# Design review: a nanobody against a Calx-beta domain-containing protein

The target is a Calx-beta domain-containing protein from a Gemmatimonadaceae bacterium, and the sequence used here may be a single domain of it. The site consists mostly of beta strands, with a few loop residues, and offers a mix of hydrophobic side chains, small polar ones and accessible backbone.

Target sequence: MEISATQLAAGSQMYSVTYSVTATGEADVTSVEYTDASGDAISLSDVSLPWELTFIASGGATVALTAEGTVDGKLLIEYTASDSAGSNRSSNRSCTR

Starting nanobody (VHH): QVQLQESGGGLVQTGGSLRLSCKASGRDFSSLAMAWSRQAPGKQREFVASITSKEDSAYYSGSVKGRFTVSRDNAKETVYLQMNDLKPEDSAVYYCAASEVIRYSGGIKPYFYWGRGTQVTVSS

This is the structural model for those sequences.
Amino acid sequence: MEISATQLAAGSQMYSVTYSVTATGEADVTSVEYTDASGDAISLSDVSLPWELTFIASGGATVALTAEGTVDGKLLIEYTASDSAGSNRSSNRSCTR
Amino acid sequence: QVQLQESGGGLVQTGGSLRLSCKASGRDFSSLAMAWSRQAPGKQREFVASITSKEDSAYYSGSVKGRFTVSRDNAKETVYLQMNDLKPEDSAVYYCAASEVIRYSGGIKPYFYWGRGTQVTVSS
């Protein structure tokens, strides 16, 4: 499951971006793919939950998050992006099996 | 709650090198995302480089890629910016930045912290 790619507002501000993948119940997350501060796709295998990554990016950066695997319960993926002036943007997706 | 103190700025000739340091205190350093920005007189503050909280991945603006290197030493609670092949266009006040993320019931809240800055001047 995935959160669609989103471009953060262009400008001189910086953003604190946090990706997270969490579960209630048993989960086997075989891959996580995210877009880094440079716009490159980074792929991680066999990810232990909870998983969280925070980085600082420039204005205009793209955020995207995908997780693949199985879950007996609820799997939640989300991002939060906050600019250095205090404006926030977030999105999440959940699935149950 | 995080305090940042930059050091290492100064005057250097074109083609020279400097290493900036940013000492962080007040919170668990290994959980902080760290970045460098700079501001020249009459210009907007611009992103220079950043390093992640966990994976030690580093990112650079196009204007410094290949010349600057960001790194962190968690034991010393310090982030570094190695600046090589300096140009007059690199002259600016360089600011260290950090982001901590506090998780609350129902969400997260990020906080930004800024250092006081250190002046870098590159003479032609």
């Amino acid at each position: 499951m995935e959160i669609s790619a989103t471009q953060l507002a262009a400008g001189s501000q910086m953003y604190s971006v946090t990706y997270s993948v969490t579960a209630t119940g048993e989960a086997d997350v075989t891959s996580v793919e995210y877009t880094d501060a440079s716009g490159d796709a980074i792929s991680l295998s066999d990810v232990s939950l909870p998983w969280e990554l925070t980085f600082i990016a420039s204005g205009g950066a793209t955020v995207a998050l995908t997780a693949e695997g199985t879950v007996d319960g609820k799997l939640l993926i989300e991002y939060t992006a906050s600019d250095s002036a205090g404006s926030n943007r977030s999105s999440n997706r959940s699935c149950t099996r | 709650q995080v305090q940042l103190q930059e050091s290492g700025g100064g005057l250097v000739q074109t083609g020279g090198s400097l290493r900036l340091s940013c000492k962080a205190s007040g919170r668990d350093f290994s959980s902080l995302a760290m970045a460098w920005s700079r501001q020249a007189p009459g210009k907007q503050r611009e992103f220079v480089a950043s390093i992640t909280s966990k994976e030690d991945s580093a990112y650079y603006s196009g204007s410094v890629k290949g010349r600057f290197t960001v790194s962190r030493d968690n034991a010393k609670e310090t982030v570094y910016l190695q600046m090589n092949d300096l140009k007059p266009e690199d002259s600016a006040v360089y600011y260290c930045a950090a982001s901590e993320v506090i998780r609350y019931s129902g969400g997260i809240k990020p906080y930004f912290y800024w250092g006081r800055g250190t002046q870098v001047t590159v003479s032609s």

All structures and binding effects described here are computed, and none comes from an experiment. Residues are numbered sequentially along each chain, not by an antibody scheme. Each step makes one or two substitutions in the template, the best binder so far.

## CDR3 and CDR2 against the strands

Step 1 makes F112->H in CDR3, and predicted affinity falls. The phenylalanine lies against target M14, Y15, S16, I56 and S84, whereas the histidine variant cannot be placed on the target with confidence. A smaller, more polar ring is probably a poor partner for the methionine and isoleucine there. The template keeps F112.

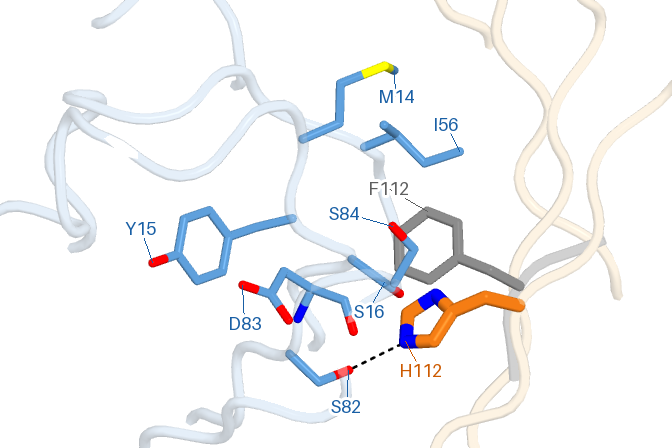
F112->H beside target M14, Y15, S16, I56, S82, D83 and S84, with the old side chain in gray, the new one in orange and the target's residues in blue. Here and below, any dashes link polar atoms that lie close in one sampled model; the description keeps to bonds found in a majority of the models.

Step 2, I108->L in CDR3, leaves computed binding about where it was. Both isomers rest on target T18, and leucine also reaches target E78. Binder V101 and P110 pick up target T18 and T80, respectively, but the added contacts bring no clear benefit, and I108 stays.

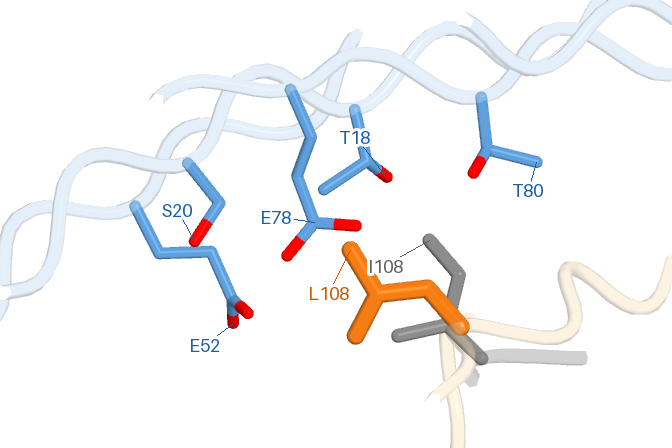
I108->L with target T18, S20, E52, E78 and T80.

In step 3, S50->W in CDR2 is predicted to destabilize the complex severely. The serine sits against target I56 and hydrogen bonds to its backbone. With tryptophan, no reliable binding arrangement emerges. The likely cause is that a bulky indole cannot fit where a small hydroxyl approaches the main chain, and the substitution is dropped.

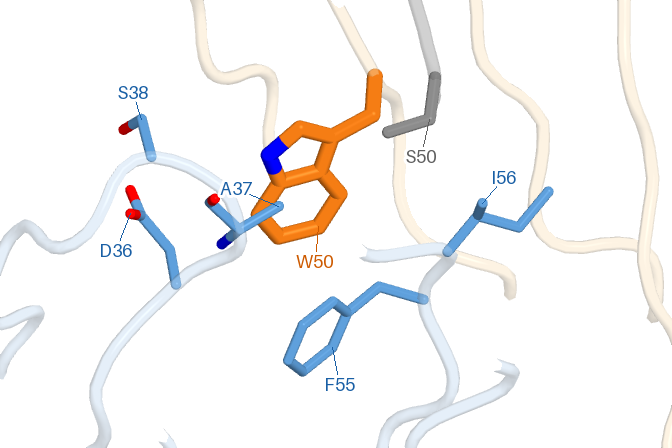
S50->W with target D36, A37, S38, F55 and I56.

Step 4 tries F112->W, with essentially no change in predicted affinity. Tryptophan retains the phenylalanine's partners, adds target D83 and hydrogen bonds to the backbone of target S82. There appears to be room for a larger aromatic ring, but without a clear gain the template is unchanged.

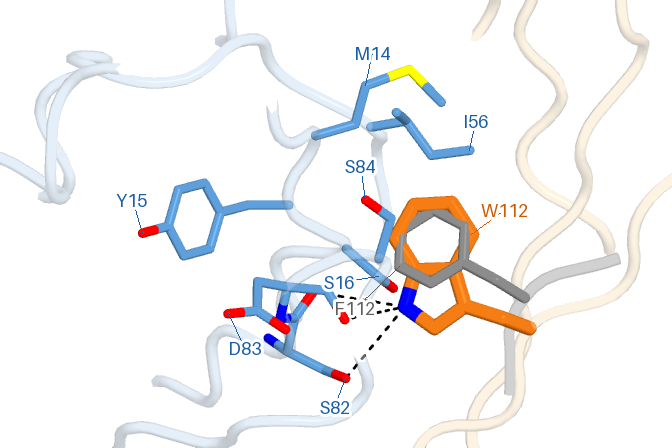
F112->W among target M14, Y15, S16, I56, S82, D83 and S84.

With S53->G in CDR2, step 5 performs on a par with the template in silico. The serine hydrogen bonds to the backbone of target T54, partly through its own main chain, while glycine holds no consistent contact. The contacts do not explain why this loss costs so little. S53 is retained.

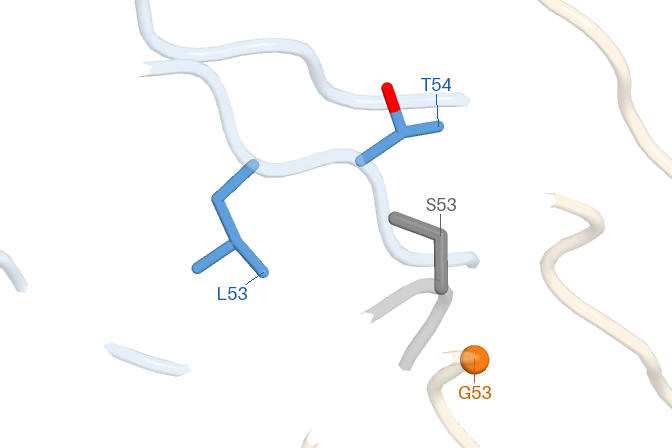
S53->G next to target L53 and T54.

## The binder's aromatic contacts at positions 59 and 112

Step 6 combines Y59->L in CDR2 with F112->L in CDR3, and computed binding goes down. In the template, the tyrosine covers target D36 and A37, and the phenylalanine covers the patch around target M14 and I56. The variant's position on the target is uncertain. Leucine keeps hydrophobic character but may lack the broad, flat surface these spots need. Neither substitution can be blamed alone, and neither is kept.

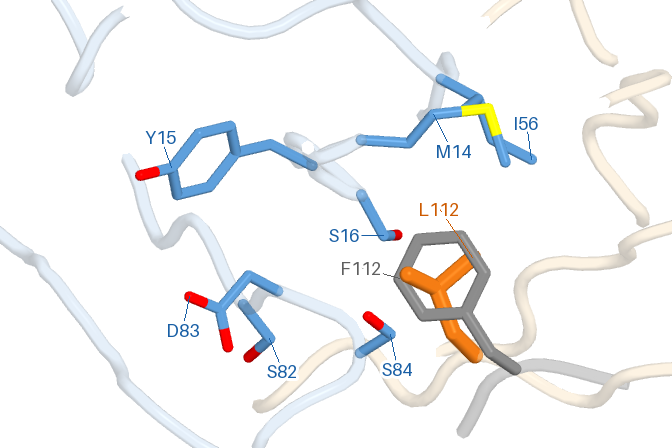
F112->L with target M14, Y15, S16, I56, S82, D83 and S84.

Step 7 pairs K54->Y in CDR2 with F112->N and underperforms in silico. Binder position 54 trades a hydrogen bond to the backbone of target E52 for contact with target L53. The asparagine only grazes target S16, S82 and D83, giving up the ring's hydrophobic partners. That loss is a plausible cause, in line with step 1, although the effect of K54->Y cannot be separated from it. Both are discarded.

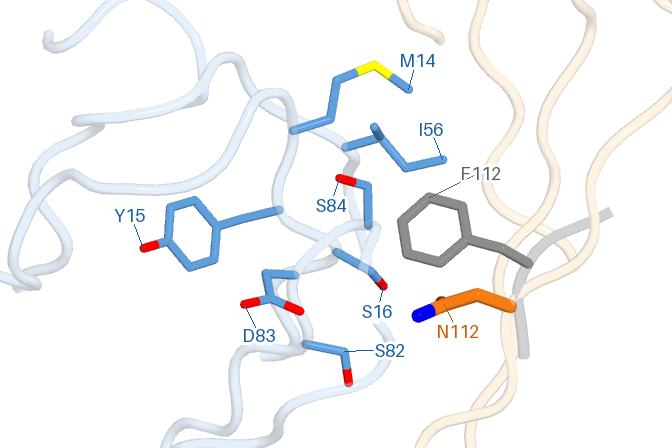
F112->N with target M14, Y15, S16, I56, S82, D83 and S84.

Y59->K, made alone in step 8, is expected to hurt binding. Lysine keeps the contacts with target D36 and A37, adds target S38 and forms a salt bridge to the aspartate, so the contacts alone do not account for the result. An exposed charge pair may be worth less than a rigid ring, since lysine must give up both water and flexibility to form it. Y59 remains.

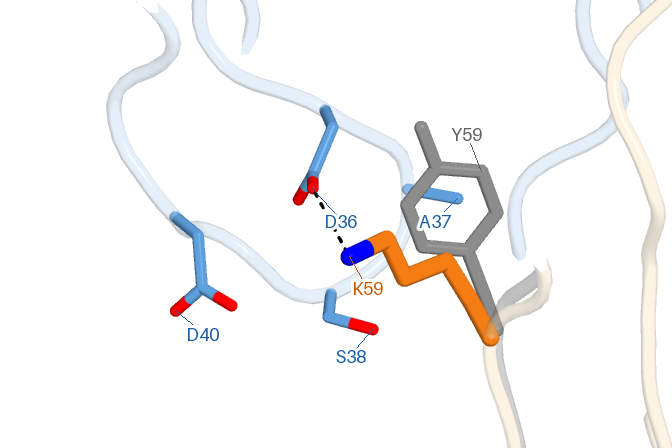
Y59->K beside target D36, A37, S38 and D40.

## CDR1 and the middle of CDR3

Step 9 introduces A35->L in CDR1, and predicted affinity falls sharply. The alanine's methyl group meets target I56 directly, and the leucine variant yields no dependable model of the complex. As at binder position 50, a small residue already reaches the target, so extra bulk probably pushes the surfaces apart. The template keeps A35.

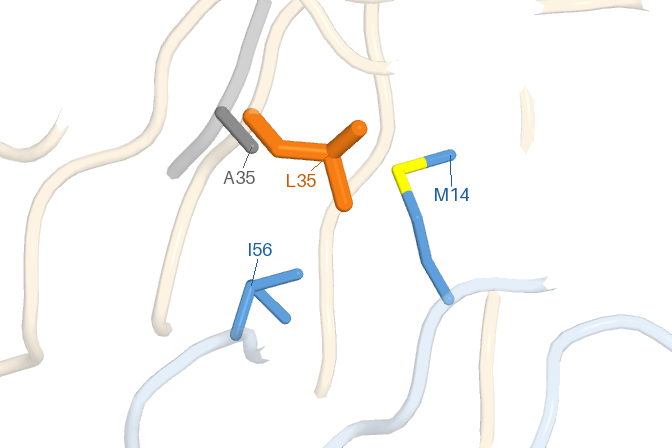
A35->L facing target M14 and I56.

Step 10 makes G106->T and P110->S in CDR3, and computed binding holds roughly level. Binder position 106 has no lasting contact with the target as either residue. The proline leans on target S82, while serine only brushes target S16, T18, T80, S82 and N88. Meanwhile binder V101 gains target T18 and binder R103 hydrogen bonds to target S20, which may offset the looser fit. Neither substitution is carried forward.

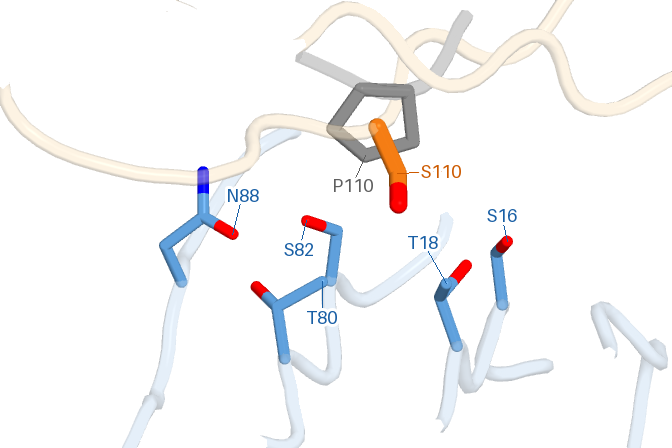
P110->S with target S16, T18, T80, S82 and N88.

## The CDR2 edge of the interface

In step 11, E55->Y in CDR2 outperforms the template in silico. The glutamate makes only a glancing contact with target Y34. Tyrosine settles against target L44 and L53 and hydrogen bonds to target W51. The gain plausibly comes from covering the leucines with a ring that can also satisfy a polar partner. In CDR3, binder V101, R103 and P110 gain target T18, S20 and T80, respectively, but these contacts also appear in neutral steps. Y55 joins the template.

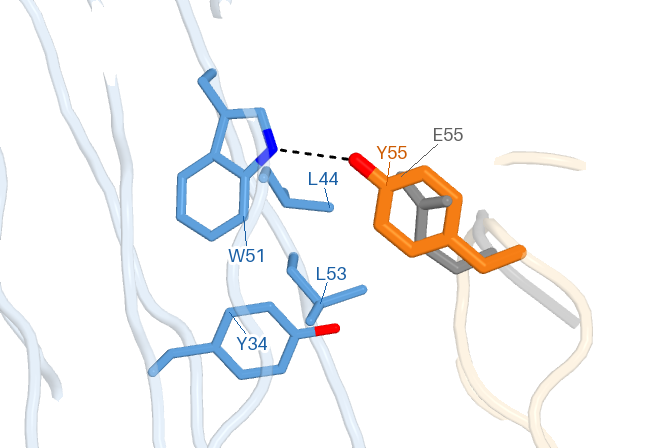
E55->Y with target Y34, L44, W51 and L53.

## The base of CDR3 over target M14 and I56

Step 12, A97->Q, is predicted to destabilize the complex. The alanine scarcely reaches target M14, and glutamine makes fuller contact with it. However, binder F112 loses that same methionine, binder A33 loses target I56 and binder P110 loses target T80. The longer side chain seems to win its contact at the expense of others, so A97 stays.

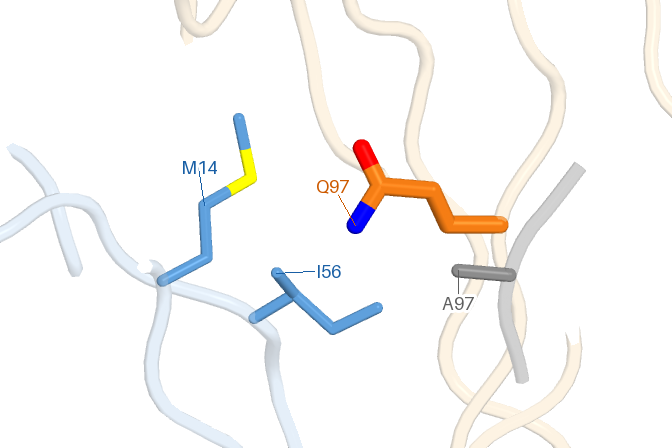
A97->Q near target M14 and I56.

After S99->Y in step 13, computed binding goes down steeply. The serine hydrogen bonds to target S16 and lies against target I56, while the tyrosine variant finds no convincing fit. Tyrosine also has a hydroxyl, but carries it much farther out, on a ring that probably has no room here. The template retains S99.

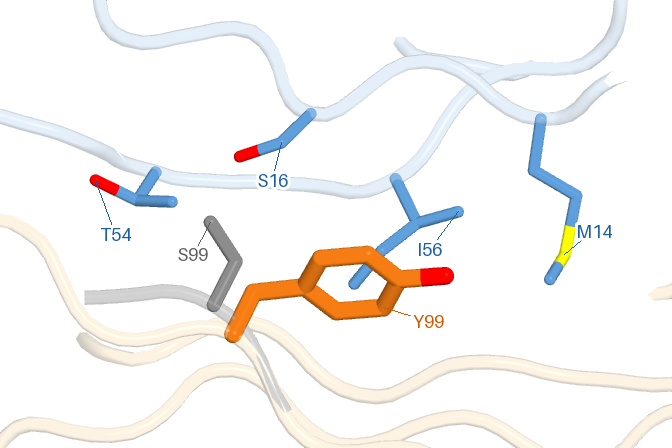
S99->Y with target M14, S16, T54 and I56.

Step 14 makes F112->W on the template that now carries Y55, and predicted affinity rises. As in step 4, tryptophan keeps the phenylalanine's partners, adds target D83 and bonds to the backbone of target S82. This time it also hydrogen bonds to that serine's side chain, and binder R103 gains a salt bridge to target E78. The indole probably suits this patch because it combines a broad nonpolar face with an NH donor. The extra polar contacts may explain the difference from step 4, though they do not reveal how Y55 would bring it about. W112 is carried forward.

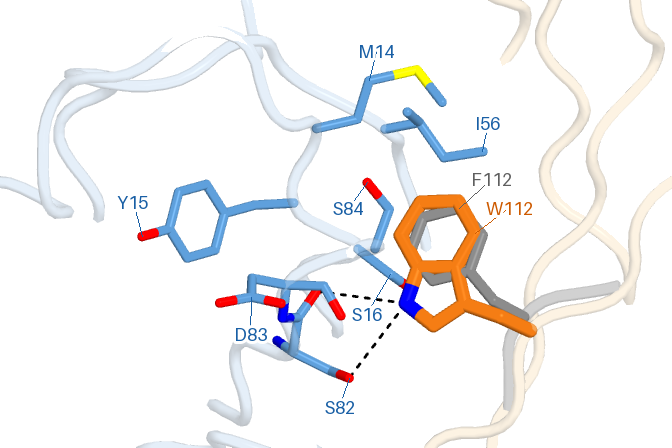
F112->W with target M14, Y15, S16, I56, S82, D83 and S84.

## CDR1 and CDR2 along the strand around target T54

Step 15 combines A33->I in CDR1 with K54->I in CDR2 and underperforms by a wide margin in silico. Binder I33 touches target T54, F55 and I56, as the alanine does. Binder I54 loses both the lysine's hydrogen bond to the backbone of target E52 and its contact with target L53. Binder S53 also lets go of target T54, while binder A35 gains target M14. The branched side chains may pry CDR2 away from the strand. The loss at binder S53 is unlikely to be the whole cause, given step 5, and neither substitution is tested alone. Both are dropped.

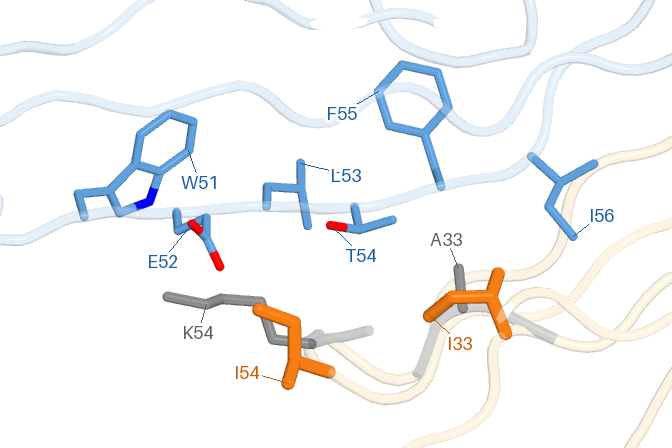
A33->I and K54->I along target W51, E52, L53, T54, F55 and I56.

Step 16 brings S53->N and S57->R into CDR2, and together they are expected to help binding. Asparagine preserves the serine's contact with target T54, including the backbone hydrogen bonds. Binder S57 has no regular partner, and arginine reaches just far enough to skim target Y34 and I42. These small differences do not clearly explain the gain, and the credit cannot be assigned to either substitution. Both enter the template.

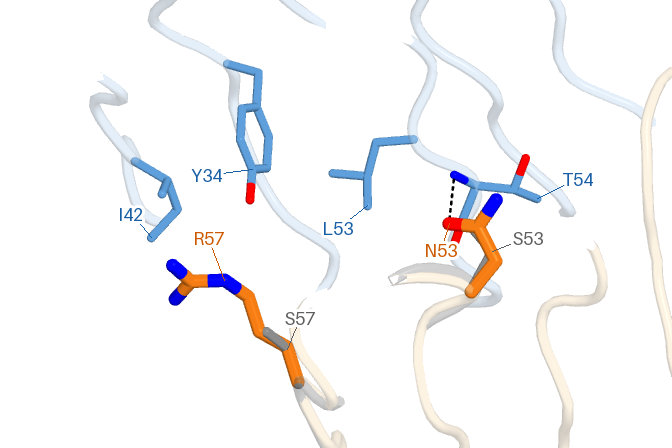
S53->N and S57->R with target Y34, I42, L53 and T54.

## The interface as a whole

The best design overall is the one from step 16, carrying S53->N, E55->Y, S57->R and F112->W. It far outperforms the starting nanobody in silico, and its interface is modelled with confidence.

Final sequence: QVQLQESGGGLVQTGGSLRLSCKASGRDFSSLAMAWSRQAPGKQREFVASITNKYDRAYYSGSVKGRFTVSRDNAKETVYLQMNDLKPEDSAVYYCAASEVIRYSGGIKPYWYWGRGTQVTVSS

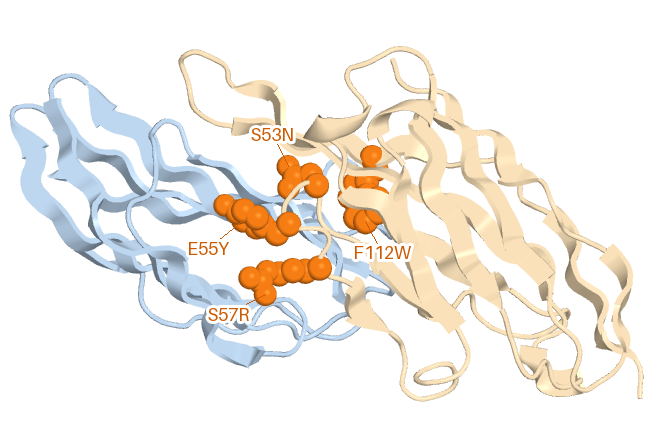
The whole final complex, with the target in pale blue, the binder in pale orange and the side chains that differ from the start as orange spheres.

Around target I56 and M14, the predictions favor small residues at binder positions 35, 50, 97 and 99. Alanine suits 35 and 97, while the serines at 50 and 99 supply hydrogen bonds at close range. Binder A33 and K54 are best left in place, although they are only ever changed as part of a pair. Binder N53 maintains the backbone pairing with target T54 and is favored together with binder R57. Framework residues S37, F47 and W114 also contact target M14, but remain untested.

The predictions favor aromatic side chains at binder positions 55, 59 and 112: tyrosine against target L44, W51 and L53, tyrosine over target D36 and A37, and tryptophan spanning target M14, I56 and S82. Binder positions 106, 108 and 110 tolerate the modest substitutions tried. The changes to avoid are added bulk at the small central positions, a smaller or more polar replacement for the ring at 112, and exchanging the ring at 59 for a lysine salt bridge.